A tyrosine at the start of a helix was the landmark of this site on a bacterial prolyl oligopeptidase family serine peptidase. A 65-residue minibinder gathered several side chains around it, paired a strand with the target's neighbouring strand, and laid its own helix against the tyrosine's.

Target sequence: MNHEATTDRIGAVGFCYGGGVVNHLAVRLPNLGAGVPFYGSAPPLEGVPAIQAPLMIQYAALDERVNAGWPAYKEALDAAGKNYTMHMYEGANHGFHNDTTPRFDEEAAKLAQDRTIAFFNEHLRG

Starting binder: SNDVPPIEPKGDNSVILVRAGPPPLDIELVKNSAIVDGVRYEFDPERPLESAIEFFIERIRELQQ

In silico complex, binder last:
């Protein structure tokens, strides 16, 4: 079976539940170009070795329930030698990106947005 | 250069598919469905997460063609 060459790399960024979807996509789709989960639940950790995409993982420091999954996810990523960075946004709540709610954190949202765009520009061009 | 366009999430639970060059594909997740350009795609209520993942895999493969 011939594999058609892709002309574009496709990245995914997701928020809250959508962050969990991005983590799962990274496991399930090895040719994902790049992934940026915001406050997402970790994927099934036994699937982490299948990840090929570079990841920039964004967490809100006040999001204790979601953040509790990070140590095990980090351990799995490190053990499998995966290309990732993680940013913890001090003082920010789960959903800090959403400017329609009181949880919006303008400074964190701007910084996270700038980082996300730069990360995608780095990994999706070419 | 083909810079990635601005990321504008819609609501708390967005997933946005991105490529170098416009337009990105903004997909809102609402309970057991995805909303793409005002069109609702229903996920299987018995397997909402897996259905969502399958939906996004299909969309990514389409964009890669």
């Amino acid at each position: 079976m011939n594999h058609e060459a892709t002309t574009d790399r496709i990245g995914a960024v997701g928020f809250c539940y959508g962050g969990g979807v991005v983590n799962h996509l990274a496991v399930r789709l090895p040719n994902l170009g790049a992934g940026v989960p915001f406050y997402g639940s970790a994927p099934p950790l036994e699937g982490v070795p299948a990840i090929q995409a570079p990841l920039m993982i964004q967490y809100a420091a006040l999001d204790e329930r979601v953040n509790a999954g990070w140590p095990a996810y980090k351990e799995a990523l490190d053990a499998a030698g995966k290309n990732y960075t993680m940013h913890m946004y001090e003082g920010a709540n789960h959903g800090f990106h959403n400017d329609t709610t009181p949880r919006f954190d303008e400074e964190a949202a701007k910084l996270a947005q700038d980082r996300t765009i730069a990360f995608f520009n780095e990994h999706l061009r070419g | 250069s083909n810079d990635v366009p601005p990321i504008e999430p819609k609501g708390d639970n967005s997933v946005i598919l991105v490529r170098a060059g416009p337009p990105p594909l903004d997909i809102e997740l609402v309970k057991n469905s995805a909303i793409v350009d005002g069109v609702r795609y229903e996920f299987d209520p018995e397997r909402p997460l897996e259905s969502a993942i399958e939906f996004f895999i299909e969309r990514i493969r389409e964009l890669q063609q």

All structures and binding effects here were predicted by computation, so experiments might show something different. Every substitution was in the binder, and each variant was built on and compared with the current lead, initially the starting design.

## Variant 1: position 17

Mutating leucine 17 to threonine greatly diminished predicted binding. The leucine, on the binder's first strand, had rested against target Ala12, and with threonine the binder could not be placed reliably. A shorter, more polar side chain may have covered that spot poorly, but there was no trustworthy structure to check.

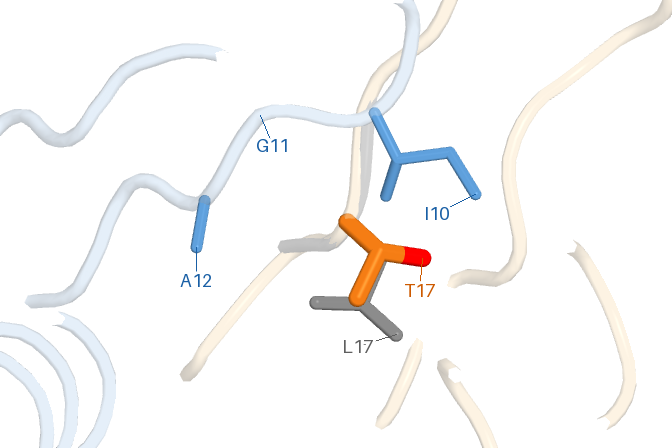
Leucine 17 to threonine near target Ile10, Gly11 and Ala12, with the old side chain gray, the new one orange and target residues blue. The close-ups each come from a single predicted structure, whose polar contacts are dashed; the text goes by what most predictions agree on, which may be fewer bonds.

## Variant 2: position 4

The predicted effect of valine 4 to methionine was neutral, and the lead stood. This loop residue kept its packing against target Phe120 and Asn121 and its backbone hydrogen bond to Asn121. Methionine also reached target Leu124, to no evident benefit.

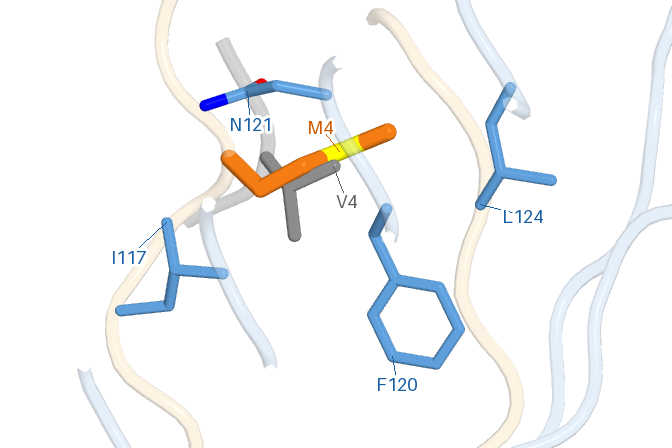
Valine 4 to methionine beside target Phe120, Asn121 and Leu124.

## Variant 3: position 18

According to the prediction, the valine 18 to glycine variant bound far worse than the current lead. Backbone pairing with target Gly11 survived, but no side chain remained to cover target Phe120 and Leu124. Binder Pro9 and Gly11 also lost contacts with target Phe15 and His97, respectively. Strand pairing apparently needed hydrophobic support.

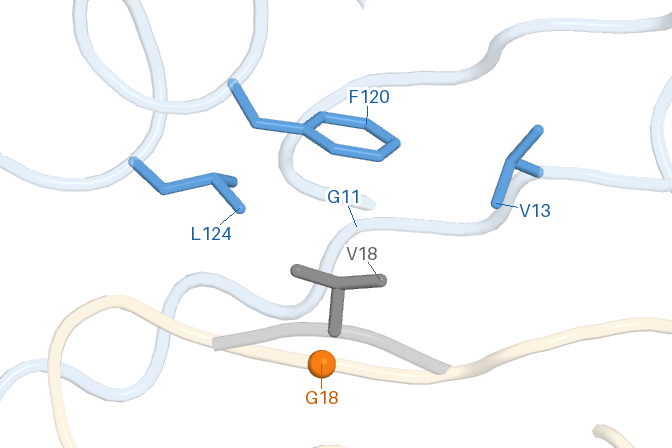
Valine 18 to glycine with target Gly11, Phe120 and Leu124.

## Variant 4: positions 7 and 13

Together, isoleucine 7 to valine and asparagine 13 to glutamine sharply lowered predicted affinity. Loop position 7 gave up its packing on target Val13 and its backbone hydrogen bond to target Gln113. Binder Gln13 still lay against the landmark, target Tyr17, but lacked asparagine's hydrogen bond to that residue's backbone. This variant alone could not apportion the damage.

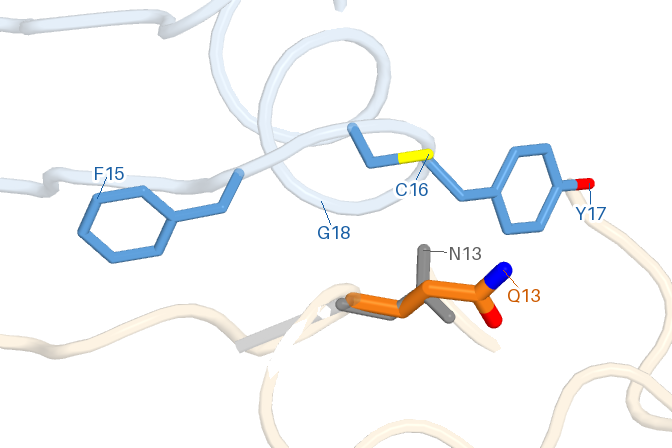
Asparagine 13 to glutamine near target Cys16 and Tyr17.

## Variant 5: positions 11 and 17

With glycine 11 to isoleucine and leucine 17 to isoleucine, the binder was expected to hold on much more loosely. Loop position 11 lost its backbone hydrogen bond to target His97 and only grazed Asn98, while binder Ile17 merely brushed the target strand around Ala12. Branching close to the backbone may have fitted poorly at either site.

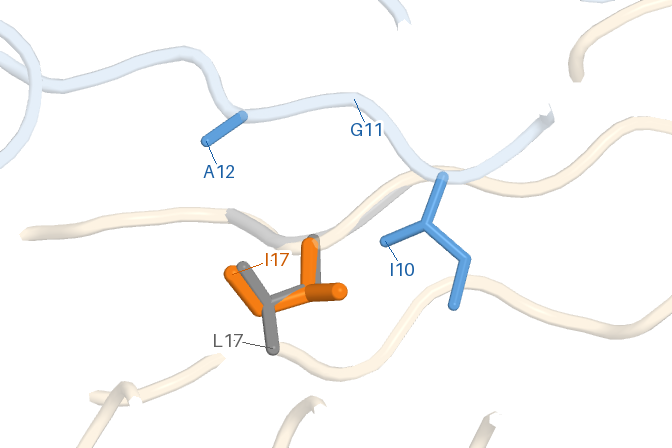
Leucine 17 to isoleucine beside target Ile10, Gly11 and Ala12.

## Variant 6: position 17

For modelled binding, leucine 17 to methionine was harmful. Methionine still sat against target Ala12, so the contacts did not explain the drop. Leucine may have offered a better shape with less flexibility.

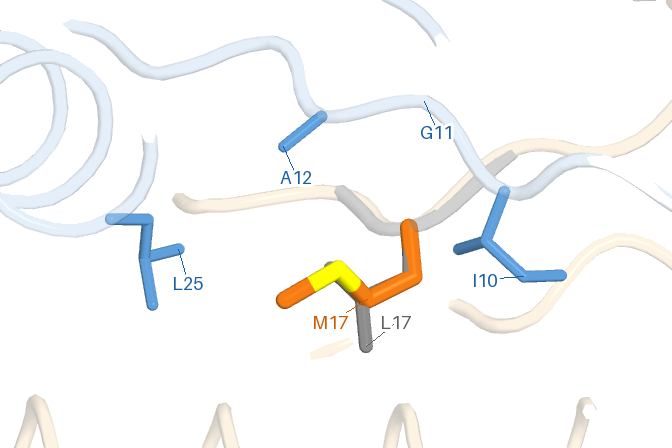
Leucine 17 to methionine near target Ala12 and Leu25.

## Variant 7: positions 11 and 53

Mutating glycine 11 to asparagine and isoleucine 53 to asparagine greatly diminished computed binding. Position 11 again lost its bond to target His97. On the binder helix, Asn53 hydrogen-bonded to the backbone of target Val21, but both its packing on target Arg28 and binder Glu50's salt bridge to that arginine disappeared. Either substitution could have been responsible.

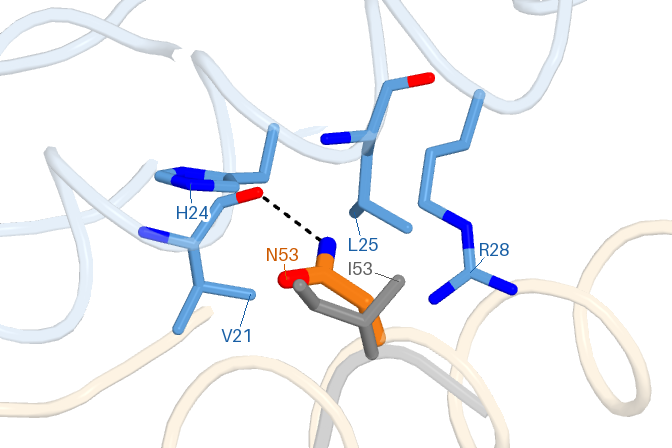
Isoleucine 53 to asparagine among target Val21, His24, Leu25 and Arg28.

## Variant 8: position 7

The predicted effect of isoleucine 7 to valine alone was negative. Valine, a carbon shorter, only skimmed target Val13 and Gln113, suggesting that reach mattered here. The drop was smaller than in variant 4, so glutamine 13 had probably added to that loss.

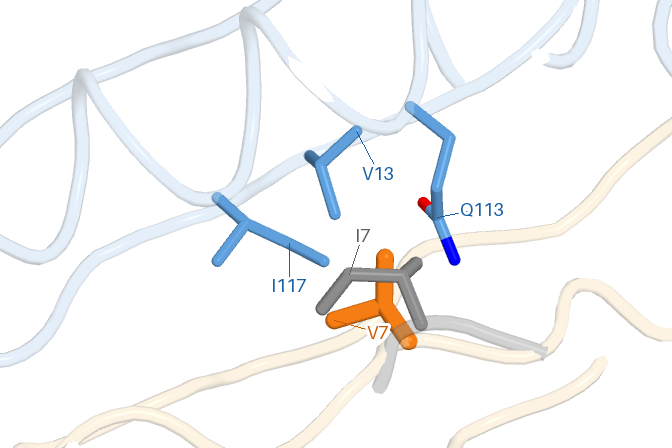
Isoleucine 7 to valine with target Val13, Gln113 and Ile117.

## Variant 9: position 29

The leucine 29 to aspartate variant was predicted to bind worse than the current lead, still the starting design. Leucine, on the second strand, had leaned on target Tyr17. Aspartate made no lasting contact, although binder Lys31 now met the tyrosine. A short, charged side chain was probably a poor partner for the aromatic ring.

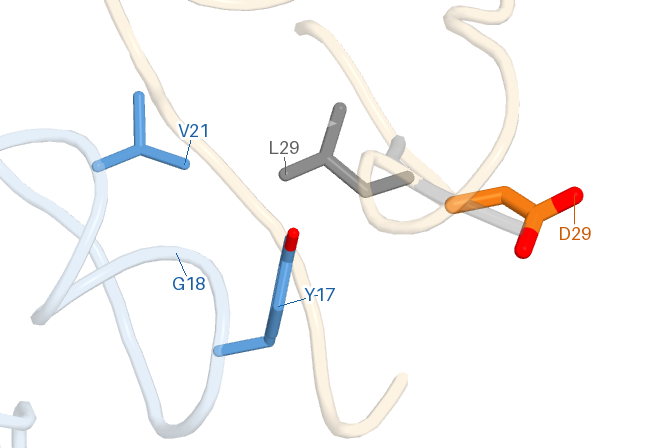
Leucine 29 to aspartate near target Tyr17 and Val21.

## Variant 10: position 20

Changing alanine 20 to leucine raised predicted affinity, and this variant became the lead. Just past the first strand, alanine had touched only target Arg125. Leucine also reached target Leu124, while binder Val18 lost that contact. The larger side chain plausibly covered this hydrophobic edge better.

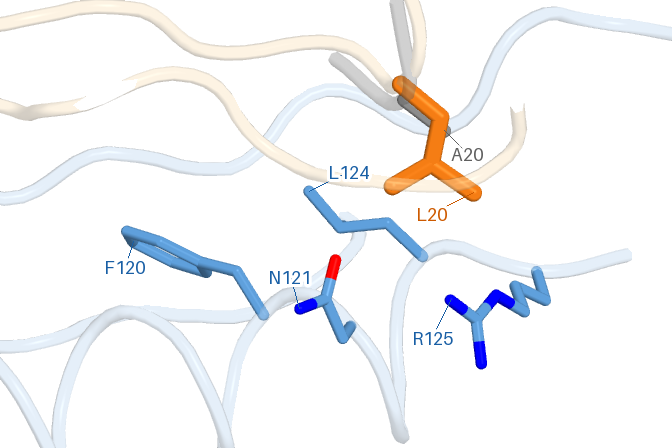
Alanine 20 to leucine beside target Leu124 and Arg125.

## Variant 11: position 56

Once phenylalanine 56 to valine was introduced, the binder was predicted to bind much more tightly, and the substitution was carried forward. This helix position kept target Leu25 and let go of Val21, while binder Val15 gained target Val22. Removing the bulky ring may have let helix and strand settle more snugly.

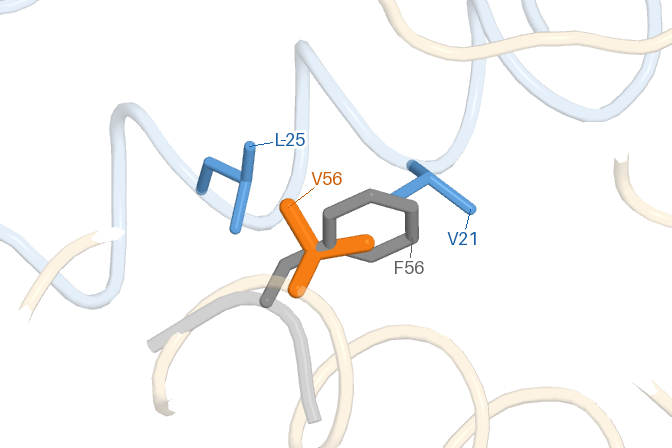
Phenylalanine 56 to valine with target Val21 and Leu25.

## Variant 12: positions 12 and 22

For predicted binding, aspartate 12 to proline with proline 22 to arginine was beneficial, and both joined the lead. Loop position 12 traded a hydrogen bond to target Asn98 and a salt bridge to target Arg103 for glancing contacts, and binder Gly11 lost its bond to target His97. Meanwhile, binder Ile7 gained packing on target Phe15 and Gln113, and binder Leu29 on target Val21.

Position 22 had no persistent target contact before or after. Proline 12 may have stiffened its loop usefully, but neither substitution was tested alone.

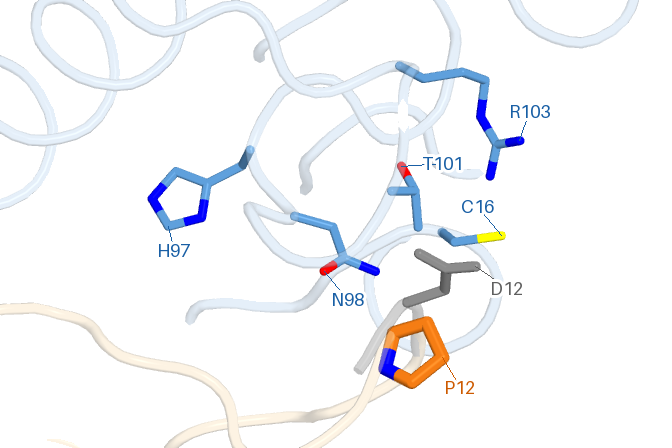
Aspartate 12 to proline near target His97, Asn98 and Arg103.

## Variant 13: position 29

Mutating leucine 29 to isoleucine preserved predicted binding, leaving the lead unchanged. Isoleucine lost target Val21 but stayed against Tyr17. Set beside the aspartate result, this suggested that nonpolar contact with the tyrosine mattered more than exact shape.

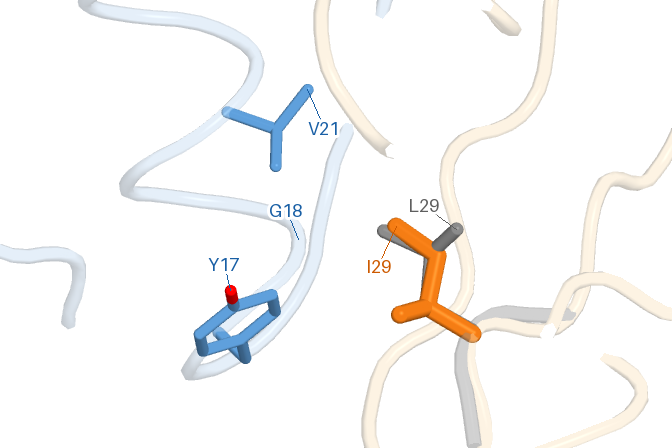
Leucine 29 to isoleucine beside target Tyr17 and Val21.

## Variant 14: positions 13 and 49

The computed effect of asparagine 13 to tryptophan with leucine 49 to asparagine was neutral, and neither was kept. Tryptophan lay against target Cys16 and Tyr17 without the old hydrogen bond, while Asn49, on the binder helix, hydrogen-bonded to the tyrosine. Both may have been tolerated, or their effects may have cancelled.

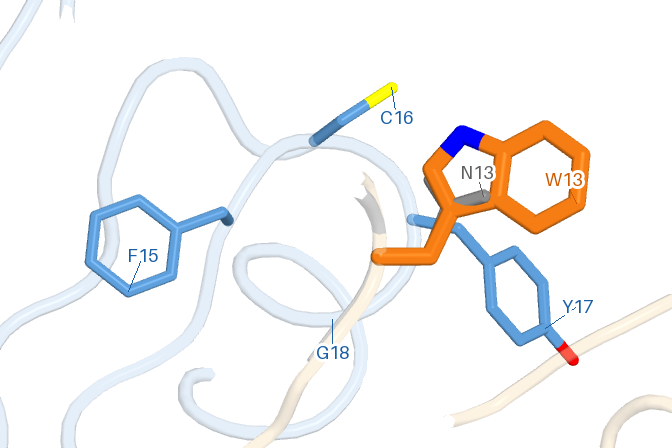
Asparagine 13 to tryptophan with target Cys16 and Tyr17.

## Variant 15: position 57

According to the prediction, the isoleucine 57 to valine variant bound about as well as the current lead, which stayed. The shorter helix residue retained target Leu29 but no longer reached Leu25 or Arg28, perhaps affordably because its neighbours covered both.

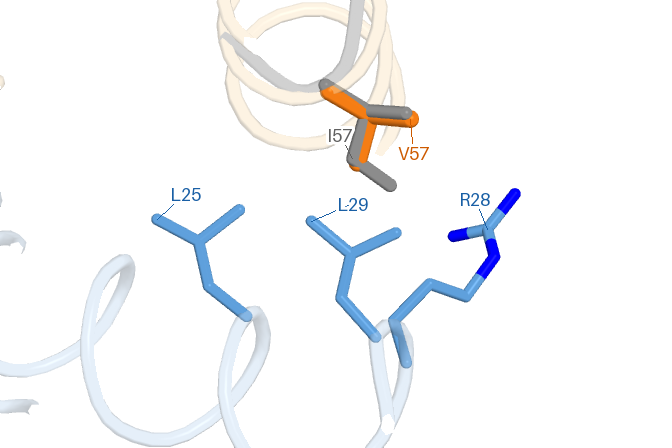
Isoleucine 57 to valine near target Leu25, Arg28 and Leu29.

## Variant 16: position 18

Changing valine 18 to leucine left predicted affinity about the same, so valine remained. Leucine kept the pairing with target Gly11 and the packing on Phe120, but lost Leu124, which valine had regained in the lead. Unlike glycine, it apparently supplied enough hydrophobic surface.

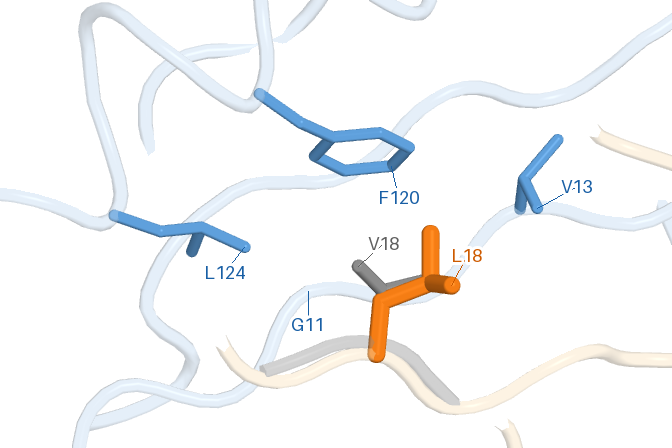
Valine 18 to leucine beside target Gly11, Phe120 and Leu124.

## What the predictions favored

The best design combined alanine 20 to leucine, phenylalanine 56 to valine, aspartate 12 to proline and proline 22 to arginine. Its predicted binding was far better than the start's, and its interface was modelled with confidence.

Final binder: SNDVPPIEPKGPNSVILVRLGRPPLDIELVKNSAIVDGVRYEFDPERPLESAIEFVIERIRELQQ

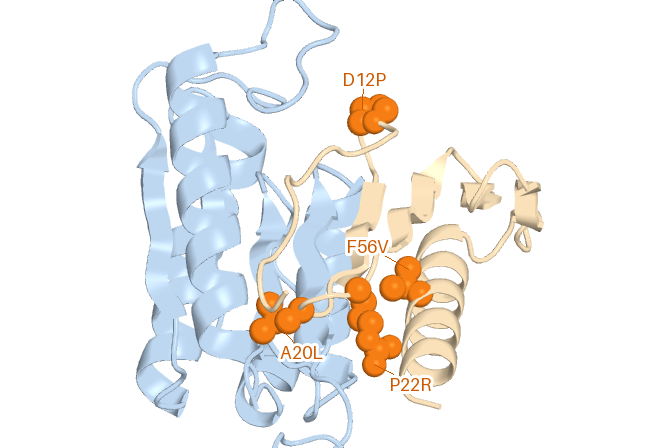
The final complex, with the target pale blue, the binder pale orange and side chains that differ from the start as orange spheres.

The predictions favored a binder strand whose Ser14, Ile16 and Val18 paired with the backbone of target Phe15, Val13 and Gly11, supported by well-fitted hydrophobic side chains. On the binder, that meant leucine at 17, valine or leucine at 18, isoleucine at 7, leucine at 20, and leucine or isoleucine at 29 against target Tyr17. Binder Ile53, Ile57 and Ile60 lined the target helix, and position 56 did much better with valine than phenylalanine. Positions 4 and 57 tolerated conservative changes.

The predictions argued against removing the side chain at binder position 18, shortening 7, putting aspartate at 29, or replacing leucine 17 even with similar residues. Glycine looked safest at 11, though it was never changed alone. Overall, the predictions rewarded nonpolar side chains sized to their spot more consistently than added bulk or polar contacts.